The site studied on this DsrE family protein from Halobacteriales posed a problem of charge and solvation. Its loops and neighbouring helix ends were crowded with aspartates and glutamates, interspersed with a few aliphatic side chains. A binder had to cover the nonpolar groups without stripping water from carboxylates and leaving them unpartnered.

The target sequence was: MQVVFHHARREEAEHVLANVENLLGDDTVAVEDVAVVANADGVRTLTARSEHAIRVRTLREDDGVRFAACRNSLRSRDIEASALADGVETVPAGVGELARLQDDGYGYVKD

The starting binder, a nanobody of 112 residues, was: EVQLVESGGGLVQAGGSLRLSCVASGITHFGFALAWYRQPPGNERDWVATIVLRKRDYADSVKGRFTVSRDNAKNTLYLQMNSLEPEDTATYYCWDKKRDIWGQGTLVTVSS

The two are predicted to dock like this:
């Protein structure tokens, strides 16, 4: 099973990260891949100065979760890609990445 | 009654190849984070390789020679070992990190 979490609303950051952790701990699910795609204000959760930066790093480094930020959303908020936490990827448009992943068989989970 | 069982060990000449398997029973599927460790005779257990979702990491001593992979449909973890050296002689163990469950080990002996 492959799952992509959409993170568009910054205030849902705790809920999104908890759901990722809950999925990884769910013994009833054979998880093969987990991605988090942020757009809109959700991109702020993935910055190095985010209050969630350590949790994002732990999920990425220890648990292999992929995090991607929408470049259009970064640009419209004047956030440089260099301000993202280490290992966070960028994609041209968050919705484009969500579409590609779903076309590749990822299940979609909204924030 | 979750059990991990390694197989595929044996005697092989230096430069040869082996593929180790680790099969899980008593569960529907492995956890998302799995690893191979090895214990050389008379030594401590050393990390070899980790597979966490799609991410794969290797100890420097095996990088480029060993490949870790998994098949969730078969509940099987693999370690492909190429260009084997006598220093690779060890008992190899698989580990389900989140469940903290180890297999019984399979012995690999690499002769010169």
């Amino acid at each position: 099973m492959q799952v992509v979490f959409h993170h568009a609303r910054r205030e849902e950051a705790e809920h999104v990260l908890a759901n990722v952790e809950n999925l990884l701990g769910d013994d009833t699910v054979a998880v093969e891949d987990v991605a988090v795609v942020a757009n809109a204000d959700g991109v702020r959760t993935l910055t190095a100065r985010s209050e969630h930066a350590i949790r994002v790093r732990t999920l990425r480094e220890d648990d292999g979760v992929r995090f991607a930020a929408c470049r259009n959303s970064l640009r419209s908020r004047d956030i440089e890609a260099s301000a993202l936490a280490d290992g966070v990827e960028t994609v041209p448009a968050g919705v484009g990445e969500l579409a590609r992943l779903q076309d590749d068989g990822y299940g979609y989970v909204k924030d | 009654e979750v059990q991990l069982v390694e197989s595929g060990g044996g005697l092989v000449q230096a430069g040869g190849s082996l593929r180790l398997s680790c099969v899980a029973s008593g569960i529907t599927h492995f956890g998302f984070a799995l690893a191979w460790y090895r214990q050389p005779p008379g030594n401590e257990r050393d990390w070899v390789a980790t597979i966490v979702l799609r991410k794969r990491d290797y100890a420097d001593s095996v990088k480029g020679r060993f490949t870790v992979s998994r098949d969730n449909a078969k509940n099987t973890l693999y370690l492909q070992m190429n260009s084997l050296e006598p220093e690779d002689t060890a008992t190899y163990y698989c580990w389900d990190k989140k469940r903290d469950i180890w297999g019984q080990g399979t012995l690999v002996t690499v002769s010169s």

All structures and outcomes were computed rather than measured, with each effect inferred by comparing predicted interfaces. Residues were numbered sequentially along each chain, not by an antibody scheme. All mutations were in the binder, and each candidate was built on and compared with the best design so far, called the parent sequence.

The first candidate carried F32Y in CDR1, where the binder's Phe32 lay against target Leu24 and Asp63. It was expected to be a stronger binder than the starting design and became the parent sequence. Tyr32 kept both contacts and added a hydrogen bond to target Asp63. The hydroxyl probably gave the carboxylate a partner while the ring continued to cover the leucine.

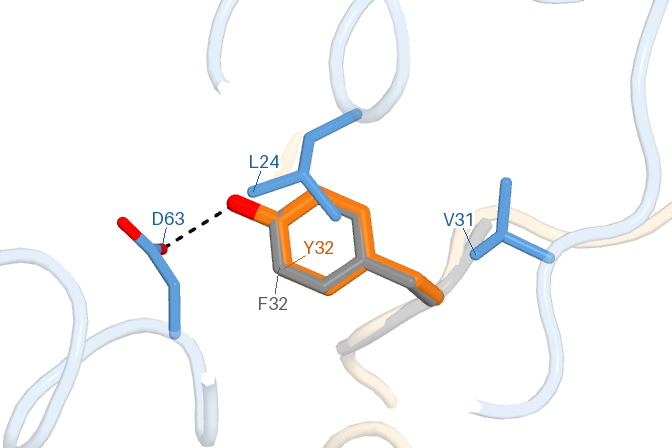
F32Y is shown with target Leu24, Val31 and Asp63, with the old side chain in gray, the new one in orange and target residues in blue. Here and below, any dashes link polar atoms that lie close in one sampled model; the text follows the consensus of the predictions, so the two can differ.

H29Y changed a CDR1 histidine that rested along the target loop from Asp27 to Ala30 and hydrogen bonded to the backbone of Asp27 and Val29. A much weaker binder was expected, and the mutation was not kept. The complex could not be modelled reliably. The longer tyrosine may have been unable to reproduce the histidine's backbone bonds in this setting.

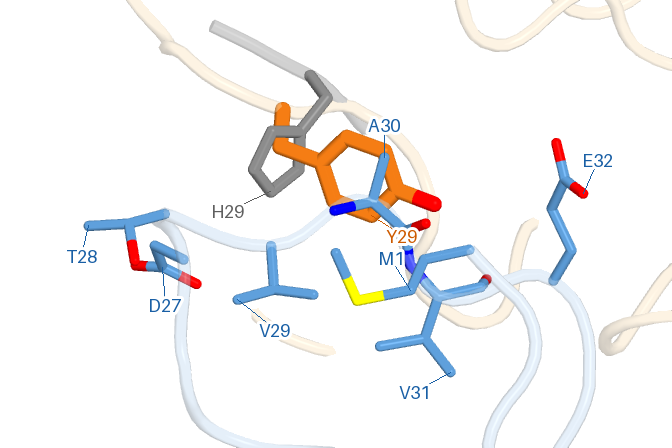
H29Y is shown beside target Asp27 to Glu32, with the candidate superposed on the parent pose.

H29Y+Y32H+V52Y+R54I altered both CDR1 positions along with two in CDR2, where the binder's Val52 touched target Asp63 and its Arg54 formed a salt bridge with target Asp33. This candidate was expected to bind more weakly and was set aside. Its placement on the target was uncertain. Isoleucine could not have maintained the salt bridge, but the loss could not be assigned to any one mutation.

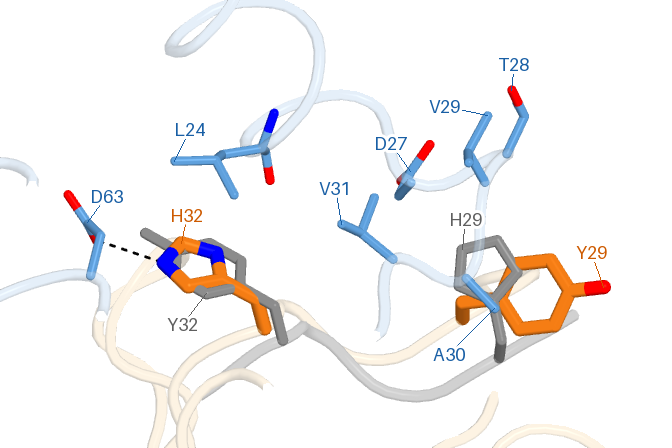
H29Y and Y32H are shown with target Leu24, Asp27 to Val31 and Asp63.

In H29S+Y32G+R54Y+K97R, the loop-binding His29, the Tyr32 ring and the Arg54 salt bridge were replaced, as was Lys97 of CDR3, which grazed target Asp62. The expectation was a far weaker binder, so the parent sequence stood. No dependable binding geometry emerged. Serine and glycine offered much less surface than the rings they replaced, which may have contributed.

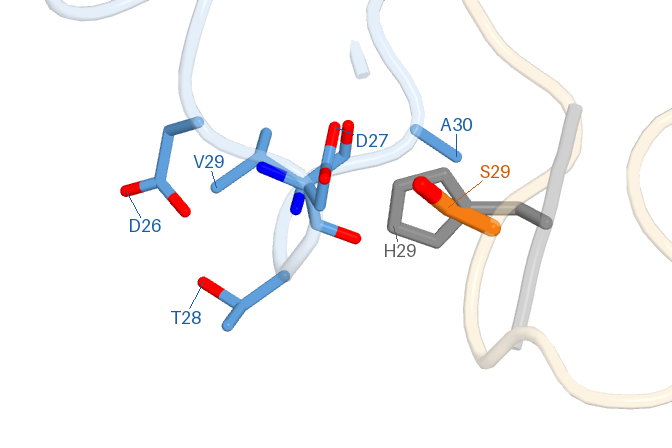
H29S is shown beside target Asp26 to Ala30, with the candidate superposed on the parent pose.

H29I+Y32M+L53K+R99Y again changed both CDR1 rings. It also replaced Leu53 of CDR2, which nestled among target Leu24, Val31 to Val34 and Gly64, and Arg99 of CDR3, which formed a salt bridge with target Asp27. It was expected to be a much weaker binder and was dropped. The model gave no trustworthy pose. Putting a charge in the leucine's partly nonpolar niche was one plausible cost, and losing several polar bonds was another.

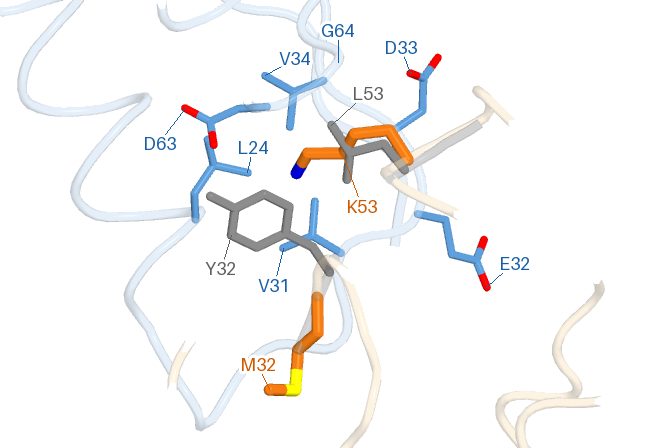
L53K and Y32M are shown, superposed on the parent pose, with target Leu24, Val31 to Val34, Asp63 and Gly64.

Y32R+L53F+R54S+R99K replaced the two binder residues that shared target Leu24 and the two arginines paired with target Asp33 and Asp27. Binding was expected to be far weaker, and none of these mutations was retained. The binder had no well-defined position. Phenylalanine may have been too bulky for the leucine's place, although the accompanying changes prevented a separate judgement.

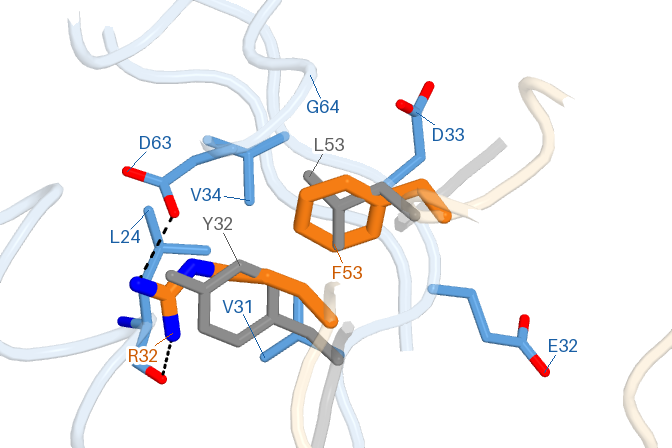
L53F and Y32R are shown with target Leu24, Val31 to Val34, Asp63 and Gly64.

V52K was then tested alone, at the valine that touched target Asp63. The candidate was expected to bind about as well as the parent sequence, which was left unchanged. Lys52 lay against target Asp62 and Asp63 and hydrogen bonded to the backbone of Asp62. The new bond may have been offset by the cost of ordering and partly desolvating a flexible side chain.

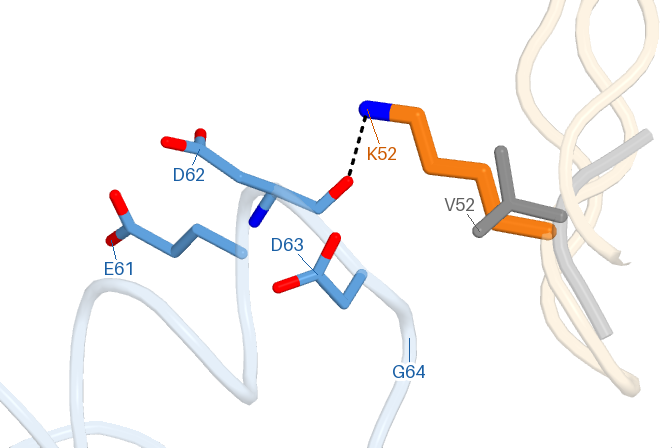
V52K is shown beside target Glu61 to Gly64.

Y32P+K97Y+R99K removed the tyrosine bonded to target Asp63, the lysine at the fringe of target Asp62 and the arginine paired with target Asp27. The result was expected to be a much weaker binder and was discarded. No reliable complex was obtained. Proline lacked the aromatic ring and hydroxyl and could have distorted CDR1, but its effect was not isolated.

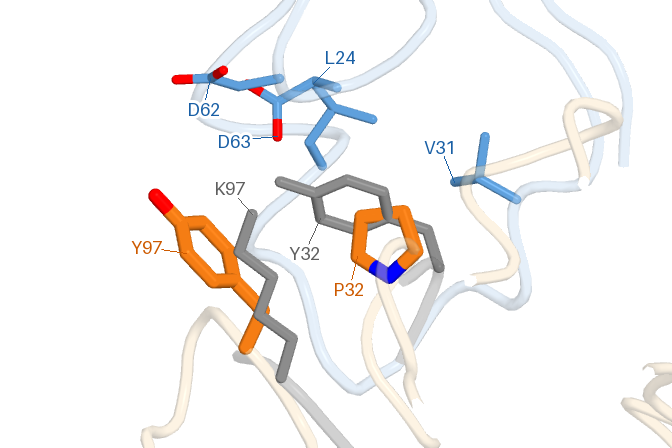
Y32P and K97Y are shown with target Leu24, Val31, Asp62 and Asp63.

K55G deleted a CDR2 side chain that only brushed target Glu61 in the parent sequence. Essentially no change in binding was expected, and Lys55 was retained. Gly55 made no persistent contact with the target. The lysine had apparently contributed little despite its proximity to an acidic residue.

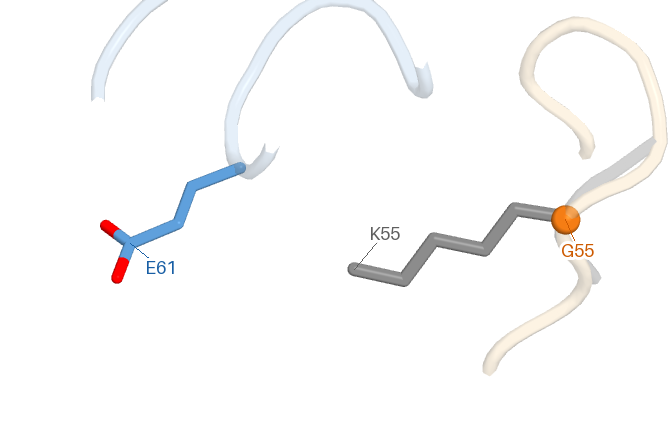
K55G is shown with target Glu61.

L53V shortened the leucine seated among target Leu24, Val31 to Val34 and Gly64. This candidate was expected to be a far weaker binder and was not carried forward. Its pose could not be established. Valine was still hydrophobic, but being shorter and branched closer to the backbone, it probably could not fill the same space.

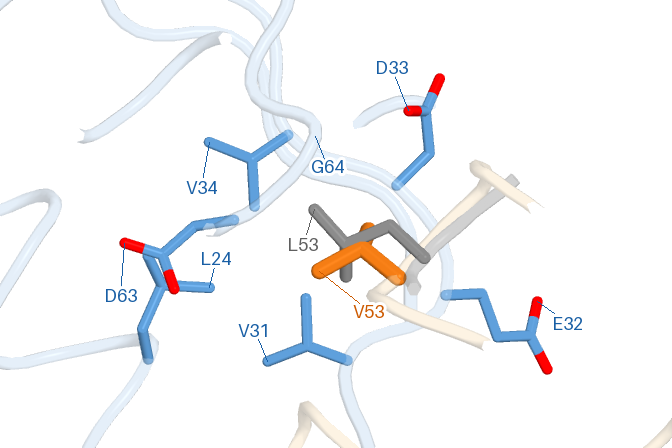
L53V is shown with target Leu24, Val31 to Val34, Asp63 and Gly64.

L53Q placed an amide in the same leucine's niche beside target Leu24 and Val34. Here too a much weaker binder was expected, and Leu53 stayed. The model again failed to settle on a convincing complex. Glutamine had enough length but was polar, so together with the valine result it suggested that the niche required both nonpolar character and a suitable shape.

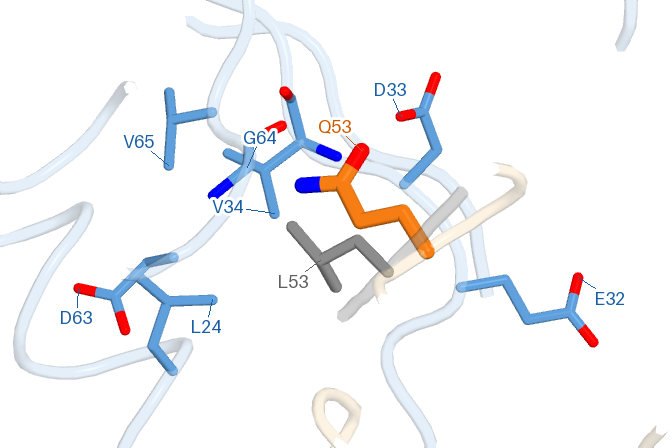
L53Q is shown with target Leu24, Glu32 to Val34 and Asp63 to Val65.

T28K+H29Y+V52K+R54K combined a change at the binder's Thr28, which had no lasting target contact, with changes at His29 on the target's Asp27 to Ala30 loop, Val52 on target Asp63 and Arg54 on target Asp33. It was expected to be a stronger binder and became the parent sequence. Lys28 skimmed target Asp27 and Thr28, while Tyr29 lay on target Thr28, Val29 and Ala30 without the histidine's backbone bonds. Lys52 hydrogen bonded to the backbone of target Glu61 and touched Asp62 and Asp63. Lys54 lost the salt bridge but stayed against target Asp33 and hydrogen bonded to target Gln2, and the unchanged Lys97 gained a bond to the backbone of target Asp62.

Alone, H29Y had been strongly unfavorable and V52K neutral, so the effect of at least one mutation seemed to depend on its companions. Added positive charge on an acidic surface may have helped, but no single mutation could be credited.

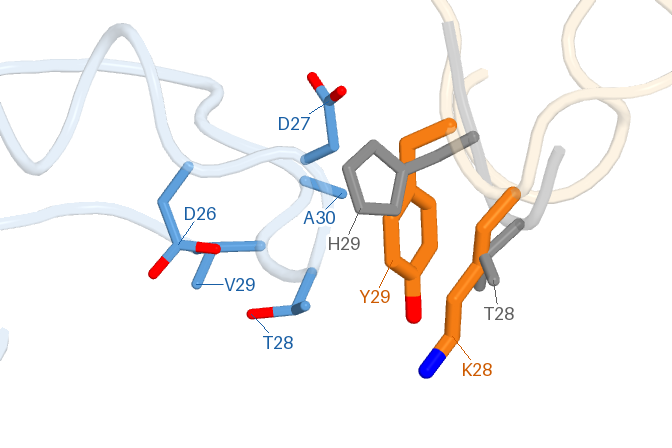
H29Y and T28K are shown beside target Asp26 to Ala30.

Y29N+K52A+K98R replaced the tyrosine on target Thr28 to Ala30, the lysine bonded to the backbone of target Glu61, and Lys98 of CDR3, then in marginal contact with target Leu24 and Gly25. Binding was expected to be much the same, and the parent sequence was kept. Asn29 hydrogen bonded to the backbone of target Asp27 and touched Ala30, Ala52 touched target Asp63, and Arg98 rested on target Gly25. The bond from Lys54 to target Gln2 disappeared. Gains and losses may have cancelled, with asparagine recovering a backbone bond like that of the original histidine.

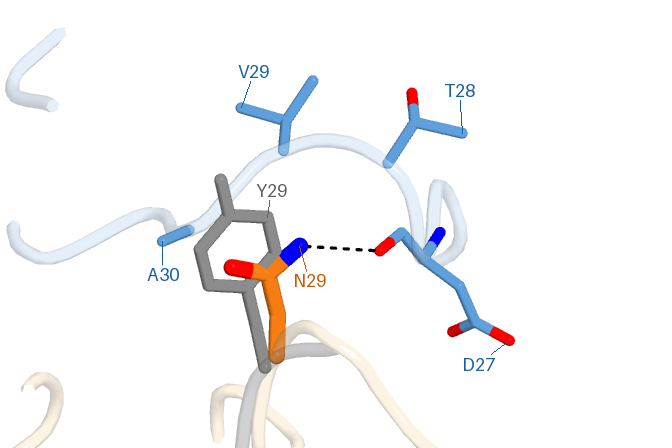
Y29N is shown beside target Asp27 to Ala30.

Y32M, on its own, replaced the tyrosine that covered target Leu24 and hydrogen bonded to target Asp63. A far weaker binder was expected, and Tyr32 was retained. Met32 touched target Leu24 and Val31 but no longer reached Asp63, with which Lys52 also lost contact. The binder's Asn72 gained contact with target Ala30, and Lys97 traded its backbone bond for a salt bridge with target Asp62. Nonpolar contact apparently could not substitute for a ring that also engaged Asp63.

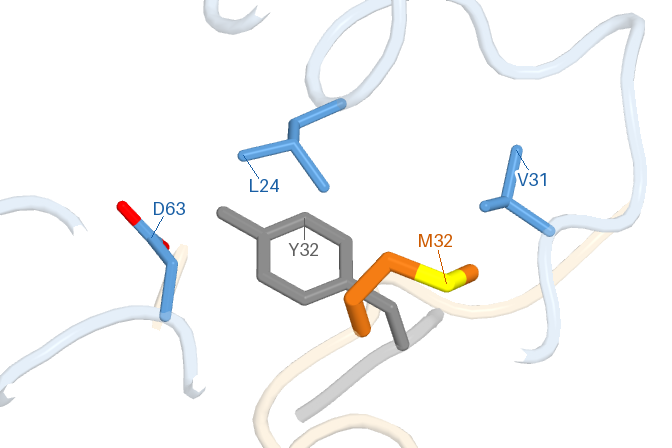
Y32M is shown with target Leu24, Val31 and Asp63.

F30I+A33S+R99H changed two CDR1 residues, Phe30 and Ala33, that made no consistent target contact, together with the arginine paired with target Asp27. This candidate was expected to bind more strongly and was adopted as the parent sequence. Ile30 remained out of contact, Ser33 grazed target Asp62, and His99 hydrogen bonded to target Asp27. Elsewhere, Lys98 gained a bond to the backbone of target Leu24 and framework Asn72 met target Ala30, while Lys97 lost its bond to the backbone of target Asp62. A small resettling of the loops was possible, but the contacts did not clearly explain the gain.

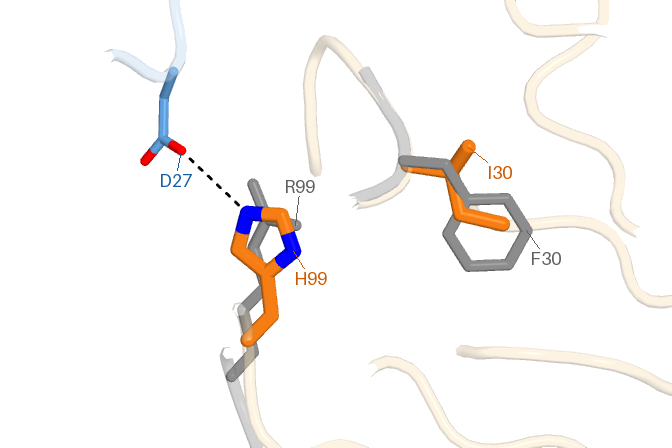
R99H and F30I are shown with target Asp27.

Y29D introduced a carboxylate in place of the ring lying on target Thr28, Val29 and Ala30. It was expected to be a much weaker binder and was not adopted. Asp29 touched only target Ala30, and Asn72 lost its contact with that residue, although the binder's Arg70 and Lys98 gained backbone bonds to target Val31 and Asp26, respectively. The similarly sized asparagine had been tolerated in combination, which pointed to repulsion by the acidic loop, or the lack of a side-chain hydrogen bond donor, more than to size.

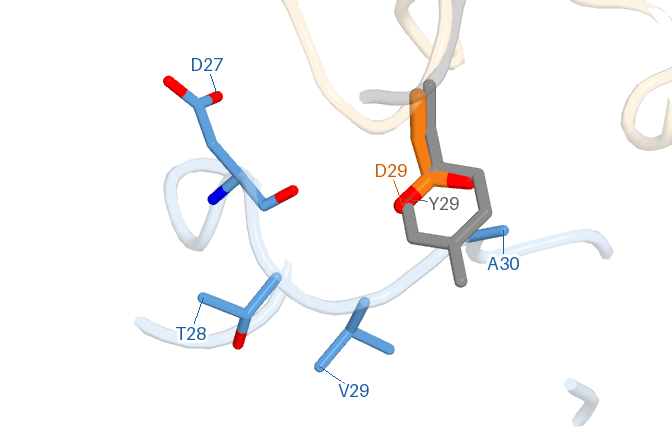
Y29D is shown beside target Asp27 to Ala30.

K28T+I30N+Y32F+K52A altered Lys28 at the edge of target Asp27 and Thr28, the noncontacting Ile30, Tyr32 on target Leu24 and Asp63, and Lys52 beside target Glu61 and Asp62. Much weaker binding was expected, and the parent sequence was unchanged. The binder's Thr28 just reached target Asp27, Asn30 bonded to the backbone of target Val29, Ala52 touched target Asp63, and Lys97 formed a salt bridge with target Asp62. However, Phe32 had no stable contact and Tyr29 left the target loop. Losing the hydroxyl and two positive charges may have unseated CDR1, though their shares could not be separated.

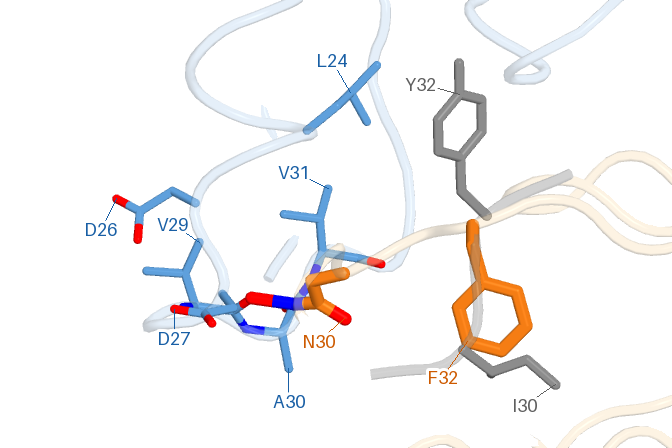
I30N and Y32F are shown with target Leu24, Asp26, Asp27 and Val29 to Val31, with the parent superposed on the candidate's pose.

The best design overall carried T28K+H29Y+F30I+F32Y+A33S+V52K+R54K+R99H. It was expected to be a far stronger binder than the starting nanobody, and its interface was predicted with confidence.

Its sequence was: EVQLVESGGGLVQAGGSLRLSCVASGIKYIGYSLAWYRQPPGNERDWVATIKLKKRDYADSVKGRFTVSRDNAKNTLYLQMNSLEPEDTATYYCWDKKHDIWGQGTLVTVSS

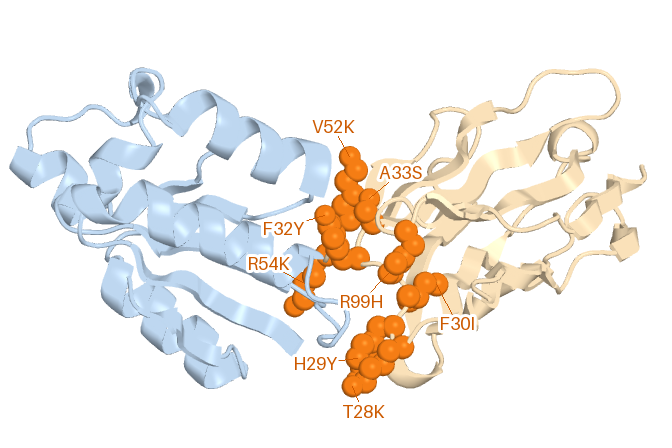
The final complex is shown with the target in pale blue, the binder in pale orange and the side chains that differ from the start as orange spheres.

The predictions most clearly favored two binder residues that shared target Leu24: a leucine at position 53, filling the niche beside target Val31 to Val34, Gly64 and Val65, and a tyrosine at position 32, whose hydroxyl could bond to target Asp63. At position 29, they favored an uncharged residue that either hydrogen bonded to the target loop's backbone or lay along it, with tyrosine succeeding only alongside other mutations.

Around this core, the favored design presented hydrogen bond donors and positive charges. Lys52 met the backbone of target Glu61, Lys54 met target Gln2 and Asp33, Lys98 and His99 met target Asp27, and framework Arg70 met the backbone of target Glu32. Positions 52 and 55 appeared permissive, and an extra polar contact did not by itself ensure stronger predicted binding. The predictions argued against a shorter or polar residue at position 53, against giving up the phenolic ring at position 32, and against a negative charge at position 29.